Side-chain swaps in a nanobody designed against a YdhG-like protein

The target is a YdhG-like domain-containing protein from Alteromonadales, possibly a single domain of it: MAIEHSELMAELSSLNCRTNFTIKKITEYMLPELKEPIYLHGADKDCQLVIRPAYEVFLADLSELEGVKHKEGYFHNNEMTRFPKRVQKSLNGIHYGLAFKFSDKEAVKRFINRLISIINGG

The starting binder is a 122-residue nanobody (VHH): EVQLVESGGGVVQPGRSLRLSCAASGFTYSNSNSHWVRQAPGKGLEWIGNIDFEGDTLYNPSLKSLVTISRDDSTNTLYLQMNSLRAEDTAIYYCARVAYIPDGEDRGRLYWGKGTLVTVSS

A model of the two together, with the target as the first chain:
Amino acid sequence: MAIEHSELMAELSSLNCRTNFTIKKITEYMLPELKEPIYLHGADKDCQLVIRPAYEVFLADLSELEGVKHKEGYFHNNEMTRFPKRVQKSLNGIHYGLAFKFSDKEAVKRFINRLISIINGG
Amino acid sequence: EVQLVESGGGVVQPGRSLRLSCAASGFTYSNSNSHWVRQAPGKGLEWIGNIDFEGDTLYNPSLKSLVTISRDDSTNTLYLQMNSLRAEDTAIYYCARVAYIPDGEDRGRLYWGKGTLVTVSS
């Protein structure tokens, strides 16, 4: 019922998302033909994609996609360096984003295609 | 009892500028990631931009040269400045926020105002 980390990576590659780096459990991908990063976090069947918090007004739109589940609240991780910081319980702030989990590669494809559409205005 | 009230809409001529306001109660903008979105007649929701906890802004690339988002923390008011208005900018404009409680199981709840209509016409 949950996609494996290796399957998620393969699907992102097949969708022409290019990797910039991997540090710890974070891999930064660039969406195809866009200057917009997303982050892959985790390992095995405990993995997720994290998108920029600016897109939170589209949470319902993205969460209605079959096989796509929003992880409640914000996900915080200091390796997501292109995302904004939030000063919460840290003097220096910590980077944050919106985390989503996927049932299979088709869910990842639906999500990435919808996200690209949102970024392009529509 | 979060409330968002947009104002400043109306009929304007093409080429003119307009500033929209969003007064908030039940939260402070300095503790919120806040957004402007719009919906043209018969169309889907279009994201305009956001201003985050630290006051940093991000804009829809297609609108970046035409809009500016700001806030006044002393009056707890969010602003959208729009320049060089065109007929295609006719829409209902909304301010929005998502409530988030760190470490909680809150799914993030979207709060919208009633909107303010901007009609760009002769």

The site is mostly loop. It includes the target's Arg52 to Phe58 stretch, Tyr74, the segment around Arg86, and Tyr96 on a strand. Residues are numbered sequentially along each chain, not by an antibody scheme, and every swap is in the binder. All structures are computer models, and all effects on binding are predicted from them rather than measured. Each trial modifies the working design, the best variant up to that point.

Trial 1. Ala96Arg and Pro102Tyr alter CDR3, where Ala96 grazes target Val57 and Pro102 has no stable partner. Relative to the starting design, the pair makes the nanobody a poorer predicted binder, and it is dropped. The variant cannot be placed reliably, so its contacts are unknown. A long, charged arginine may fit badly beside a valine, but either swap could be responsible.

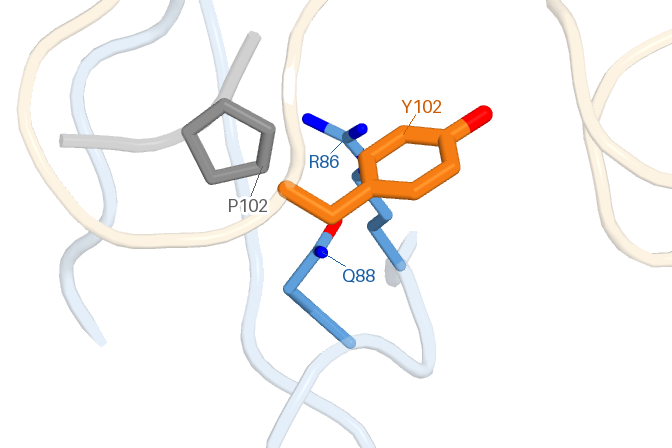
Pro102Tyr near target Arg86 and Gln88, with the variant laid onto the earlier pose, the old side chain in gray, the new one in orange and target residues in blue. Here and below, any dashes link polar atoms that lie close in one sampled model; the description keeps to bonds found in a majority of the models.

Trial 2. Val98Asp, Tyr100Phe and Glu105Pro also fall in CDR3. Val98 rests against target Glu56, Tyr100 lies against target Tyr74 and Arg86, and Glu105 makes no lasting contact. Once the swaps are introduced, the nanobody is predicted to become a weaker binder, so the starting design stays. No dependable binding geometry emerges. Repulsion between the new aspartate and target Glu56 is a plausible cause, though it is not tested separately.

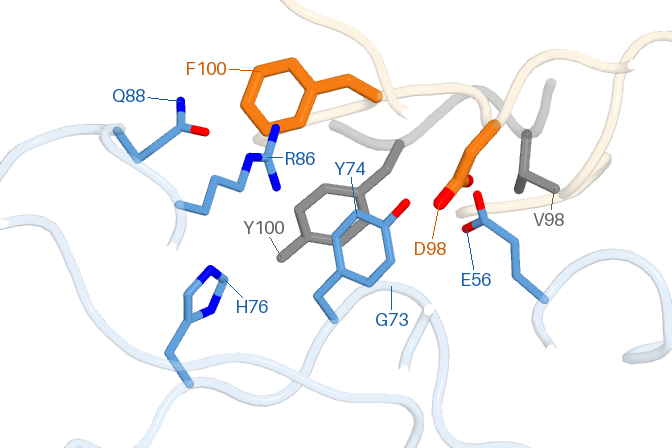
Tyr100Phe and Val98Asp, laid onto the earlier pose, with target Glu56, Tyr74, His76 and Arg86.

Trial 3. Gly104Ser and Asp106Tyr replace a CDR3 glycine with no regular partner and an aspartate that just reaches target Gly73. Introduced together, they improve the computed affinity, and the variant becomes the working design. The backbone of Ser104 hydrogen-bonds to target Arg86, while Tyr106 brushes target Glu72, Gly73, Tyr74, His76 and Arg86. Binder Asn33 also gains a hydrogen bond to target Tyr96. Replacing a flexible glycine may steady the loop, but the two contributions cannot be separated.

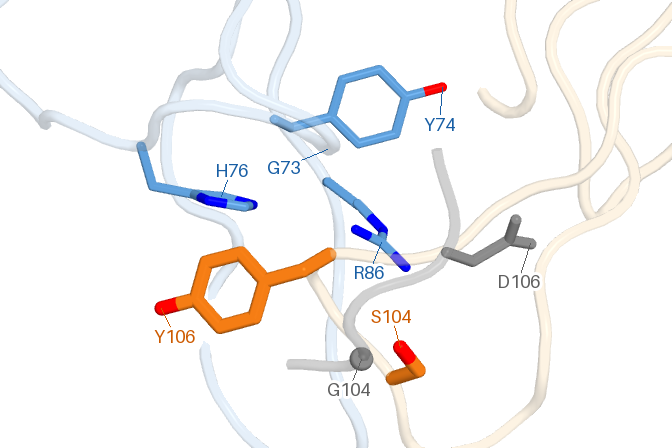
Asp106Tyr and Gly104Ser with target Gly73, Tyr74, His76 and Arg86, the old binder laid onto the new pose.

Trial 4. Tyr100Phe, Ser104Thr and Tyr106Ser change three CDR3 neighbors of target Arg86. Tyr100 leans on it and on target Tyr74, Ser104 bonds to it through the backbone, and Tyr106 skims it. Here the swaps raise predicted binding, and all three are carried forward. Phe100 stays against the arginine, Thr104 has no persistent contact, and Ser106 now supplies the backbone bond. Binder Asn31 gains a hydrogen bond to the backbone of target Val87, while binder Val98 eases away from target Glu56. The hydroxyl at position 100 appears dispensable, but the contacts do not single out a source for the gain.

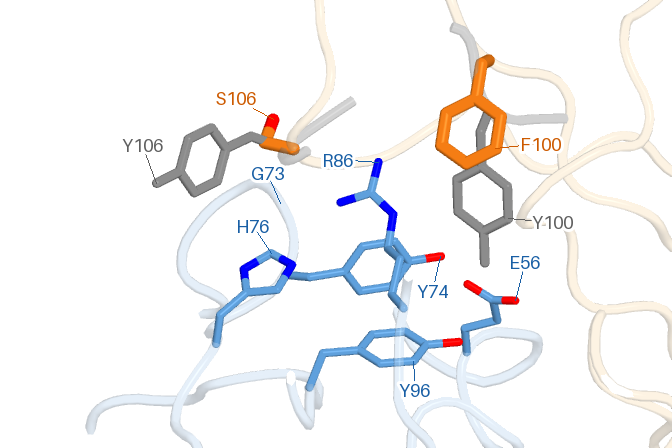
Tyr100Phe and Tyr106Ser among target Glu56, Tyr74, His76, Arg86 and Tyr96.

Trial 5. Ser106Tyr restores tyrosine at the CDR3 position whose backbone bonds to target Arg86. Relative to the working design, it makes a roughly equivalent binder in the prediction, and serine is retained. Tyr106 forms a backbone-to-backbone hydrogen bond with target Tyr74 and lies against target His76. Binder Pro61 and Val98 also settle against target Ile119 and Glu56, respectively. One set of contacts seems to substitute for another, suggesting that this position accepts both small and large side chains.

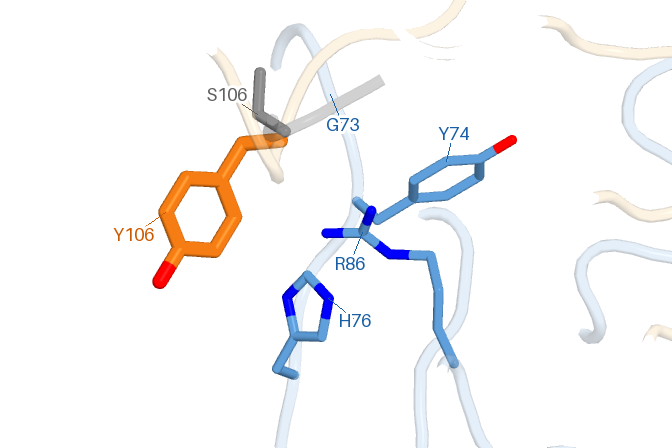
Ser106Tyr beside target Gly73, Tyr74, His76 and Arg86.

Trial 6. Asn31Tyr in CDR1 is paired with Asn50Tyr in CDR2. Asn31 touches target Arg86 and bonds to the backbone of target Val87, while Asn50 sits against target Ala54. With both tyrosines introduced, the nanobody becomes a weaker binder in the model, and neither is kept. Tyr31 holds no consistent contact, and Tyr50 still meets the same alanine. Added packing by binder Trp47 and Val98 does not compensate. The cost may lie in the contacts lost at position 31 or the extra bulk at position 50.

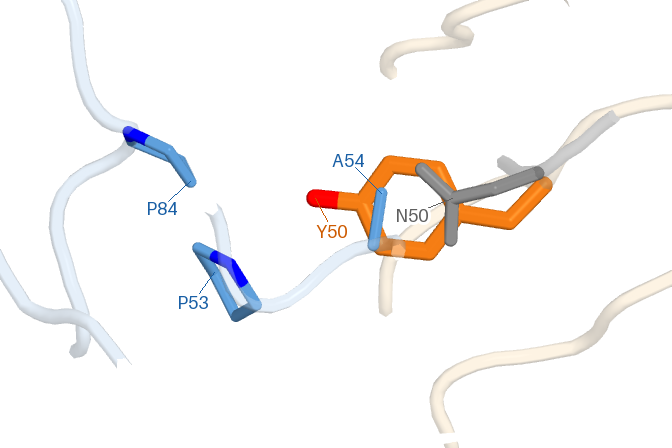
Asn50Tyr beside target Pro53, Ala54 and Pro84.

Trial 7. Leu58Asp in CDR2 accompanies Ala96Leu and Ser106Gly in CDR3. Leu58 lies along target Arg52, Ala96 grazes target Val57, and the Ser106 backbone bonds to target Arg86. Introduced into the binder, the swaps severely compromise its expected affinity and are discarded. The model finds no trustworthy arrangement of the complex. Lost leucine packing, crowding at position 96 and a more flexible CDR3 are all possible causes.

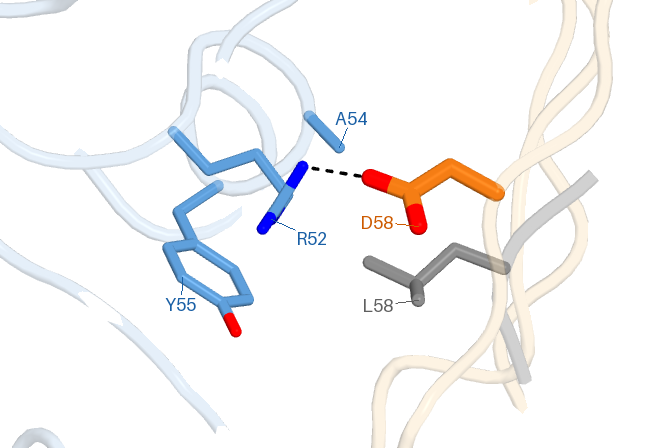
Leu58Asp with target Arg52, Ala54 and Tyr55.

Trial 8. Asn33Thr changes a CDR1 residue that hydrogen-bonds to target Glu56 and Tyr96. Here the single swap sharply lowers predicted binding, and asparagine stays. The variant's placement is too uncertain to assign contacts. Threonine is also polar, but it is shorter and branches close to the backbone, so its hydroxyl probably cannot reproduce the bonds made by the asparagine amide.

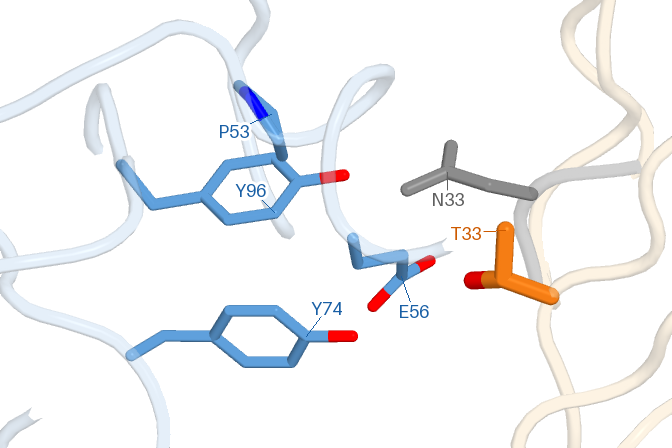
Asn33Thr with target Pro53, Glu56, Tyr74 and Tyr96.

Trial 9. Asn33Leu and Asn50Arg replace the CDR1 partner of target Glu56 and Tyr96 and the CDR2 neighbor of target Ala54. Relative to the working design, they make a far poorer predicted binder and are set aside. Again no reliable complex is obtained. Leucine is close to asparagine in size, but its side chain cannot hydrogen-bond, which fits a need for the amide at position 33. The bulky arginine may add a penalty of its own.

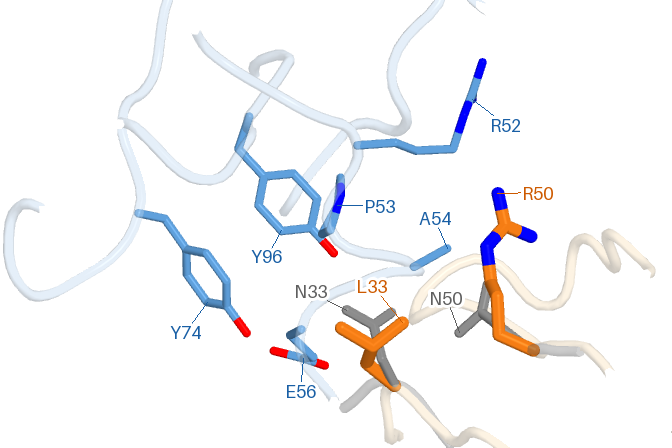
Asn33Leu and Asn50Arg, laid onto the earlier pose, with target Arg52, Ala54, Glu56 and Tyr96.

Trial 10. His35Tyr in CDR1 comes with Leu58Glu in CDR2. His35 nestles against target Ala54, Glu56 and Val57, hydrogen-bonding to the alanine's backbone and to the glutamate, while Leu58 contacts target Arg52. Once the pair is introduced, the nanobody is expected to bind much more weakly, and the working design stands. Tyr35 keeps the same neighbors but makes neither hydrogen bond. Glu58 forms a salt bridge with target Arg52 and touches target Pro84. The whole binder shifts, gaining framework contacts but losing the bonds from its Asn31 and Asn33 to target Val87 and Tyr96. The histidine's bonds may help set the binder's position, and the new salt bridge does not offset the losses.

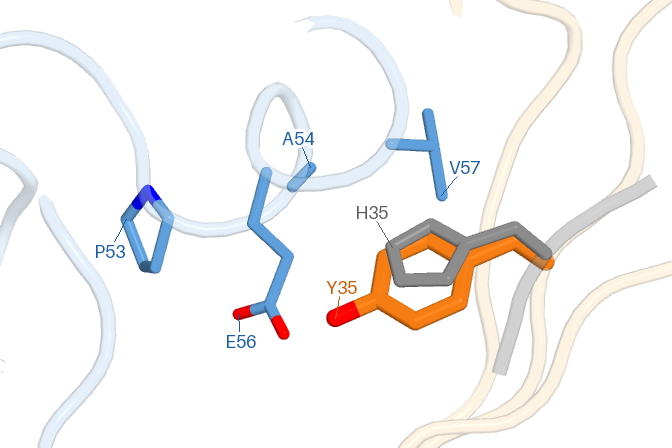
His35Tyr against target Pro53, Ala54, Glu56 and Val57.

Trial 11. Asp52Leu changes a CDR2 residue in light contact with target Pro84, and Glu105Asp shortens a CDR3 residue with no fixed partner. Introduced together, they greatly compromise the computed affinity and are not retained. Leu52 presses against the proline, the Asp105 backbone bonds to target Arg86, and binder Val98 closes on target Glu56. Binder Asn31 loses its bond to target Val87. These contacts do not explain so large a drop.

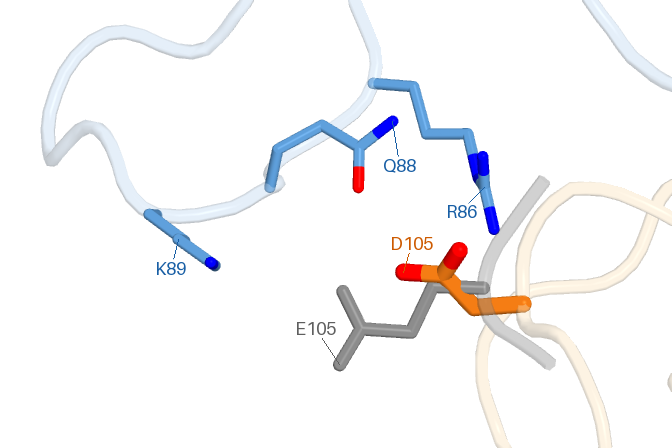
Glu105Asp near target Arg86, Gln88 and Lys89.

Trial 12. Asn31Glu and His35Glu in CDR1 join Asn50Tyr in CDR2. Asn31 engages target Arg86 and Val87, His35 bonds to target Ala54 and Glu56, and Asn50 abuts the same alanine. Here the swaps lower predicted binding steeply, and none is kept. The modelled orientation is too doubtful to interpret. Glu35 would put a negative charge beside target Glu56, a likely source of repulsion, although changes at the other two positions also accompany a loss in trial 6.

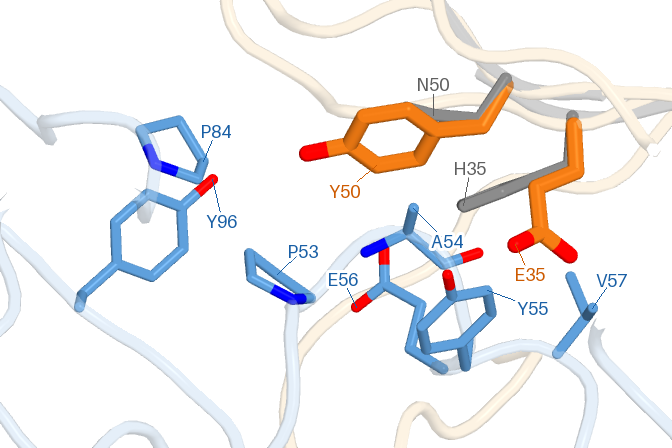
His35Glu and Asn50Tyr, laid onto the earlier pose, with target Ala54, Glu56, Val57 and Pro84.

Trial 13. Ala96Ile and Phe100Trp enlarge two CDR3 residues, the first just touching target Val57 and the second resting on target Arg86. Relative to the working design, they make a poorer binder in the prediction and are dropped. Ile96 now fits against the valine, Trp100 spans target Tyr74 and Arg86, and binder Pro61 meets target Ile119. The added packing does not account for the loss, though the larger side chains may strain the loop.

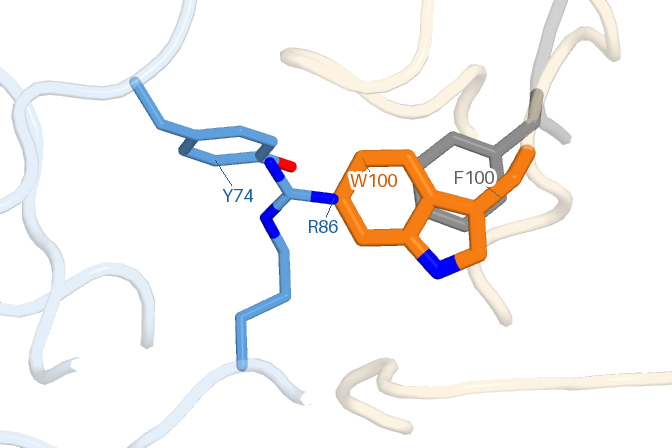
Phe100Trp with target Tyr74 and Arg86.

Trial 14. Val98Thr exchanges a methyl group for a hydroxyl in CDR3, where the valine only skims target Glu56 and Tyr74. Once it is introduced, the nanobody becomes a tighter predicted binder and takes over as the working design. Thr98 hydrogen-bonds to target Glu56, and binder Arg107 gains a salt bridge to the same residue. The backbone of binder Thr104 bonds to target Arg86, while binder Asn31 releases target Val87. Threonine probably helps by offering the carboxylate a donor with little change in shape, which the negatively charged aspartate of trial 2 would not do.

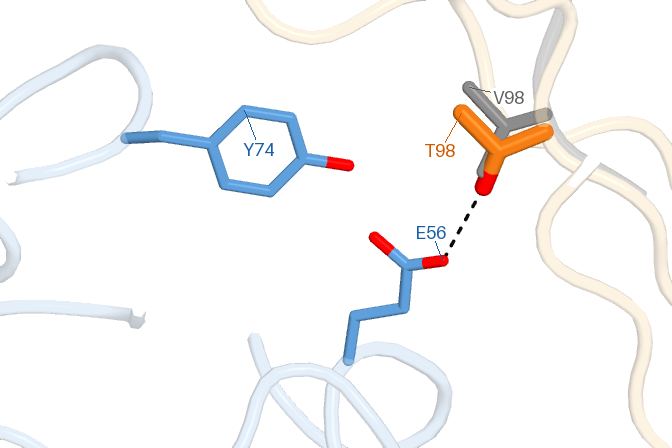
Val98Thr beside target Glu56 and Tyr74.

Trial 15. Phe53Val in CDR2 is combined with Thr104Ser in CDR3. Phe53 covers target Lys85, Arg86 and Val87, and the Thr104 backbone bonds to that arginine. Introduced into the binder, the swaps greatly improve the modelled affinity, and both are kept. Val53 only brushes target Pro84, Lys85 and Tyr96, while Ser104 preserves the backbone bond. Binder Asp52 now rests on target Pro84, and binder Glu54 hydrogen-bonds to the backbone of target Lys85. Removing the ring may let CDR2 sit closer to this loop, although neither swap is tested alone.

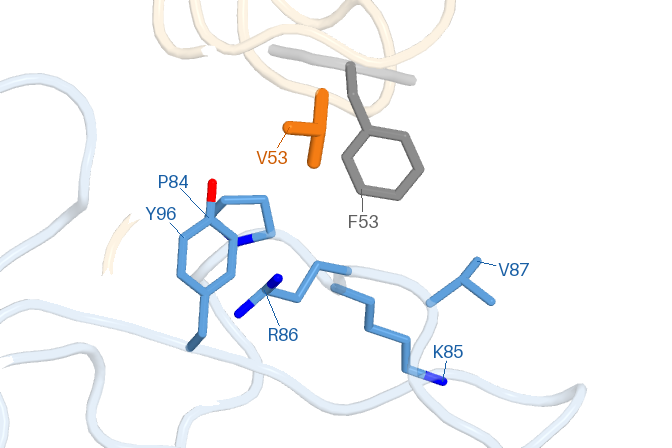
Phe53Val with target Pro84, Lys85, Arg86, Val87 and Tyr96.

The best design overall comes from trial 15 and is predicted to bind far better than the start. It carries Phe53Val, Val98Thr, Tyr100Phe, Gly104Ser and Asp106Ser, and its interface is modelled with confidence.

Its sequence is: EVQLVESGGGVVQPGRSLRLSCAASGFTYSNSNSHWVRQAPGKGLEWIGNIDVEGDTLYNPSLKSLVTISRDDSTNTLYLQMNSLRAEDTAIYYCARTAFIPDSESRGRLYWGKGTLVTVSS

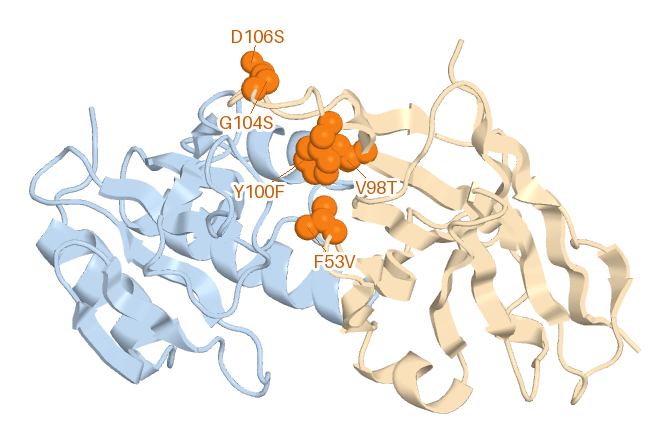
The final complex, with the target in pale blue, the binder in pale orange and the side chains that differ from the start as orange spheres.

The predictions favor a binder that surrounds target Glu56 with hydrogen-bond donors and positive charge, supplied here by Asn33, Thr98 and Arg107. Single swaps support asparagine over threonine at position 33 and threonine over valine at position 98. Binder Asn33 and His35 also hold the neighboring target backbone, at Pro53 and Ala54 respectively.

Beside this polar center, the modelled interface relies on nonpolar side chains that no trial varies. Binder Val37, Leu45 and Trp47 gather around target Phe58, and binder Leu110 and Trp112 cover target Val57. Along the target's Pro84 to Arg86 segment, the favored binder combines a compact Val53 flanked by Asp52 and Glu54, an aromatic Phe100 against the arginine, and a backbone hydrogen bond from Ser104. Binder position 106 accepts serine or tyrosine about equally.

The predictions argue most directly against replacing binder Asn33. On the weaker evidence of combined swaps, they also disfavor replacing binder Asn31, His35 or Asp52, placing acidic side chains at positions 35, 58 or 98, enlarging positions 50 or 96, and putting tryptophan at position 100. Overall, they favor well-placed hydrogen bonds from modest side chains over added bulk.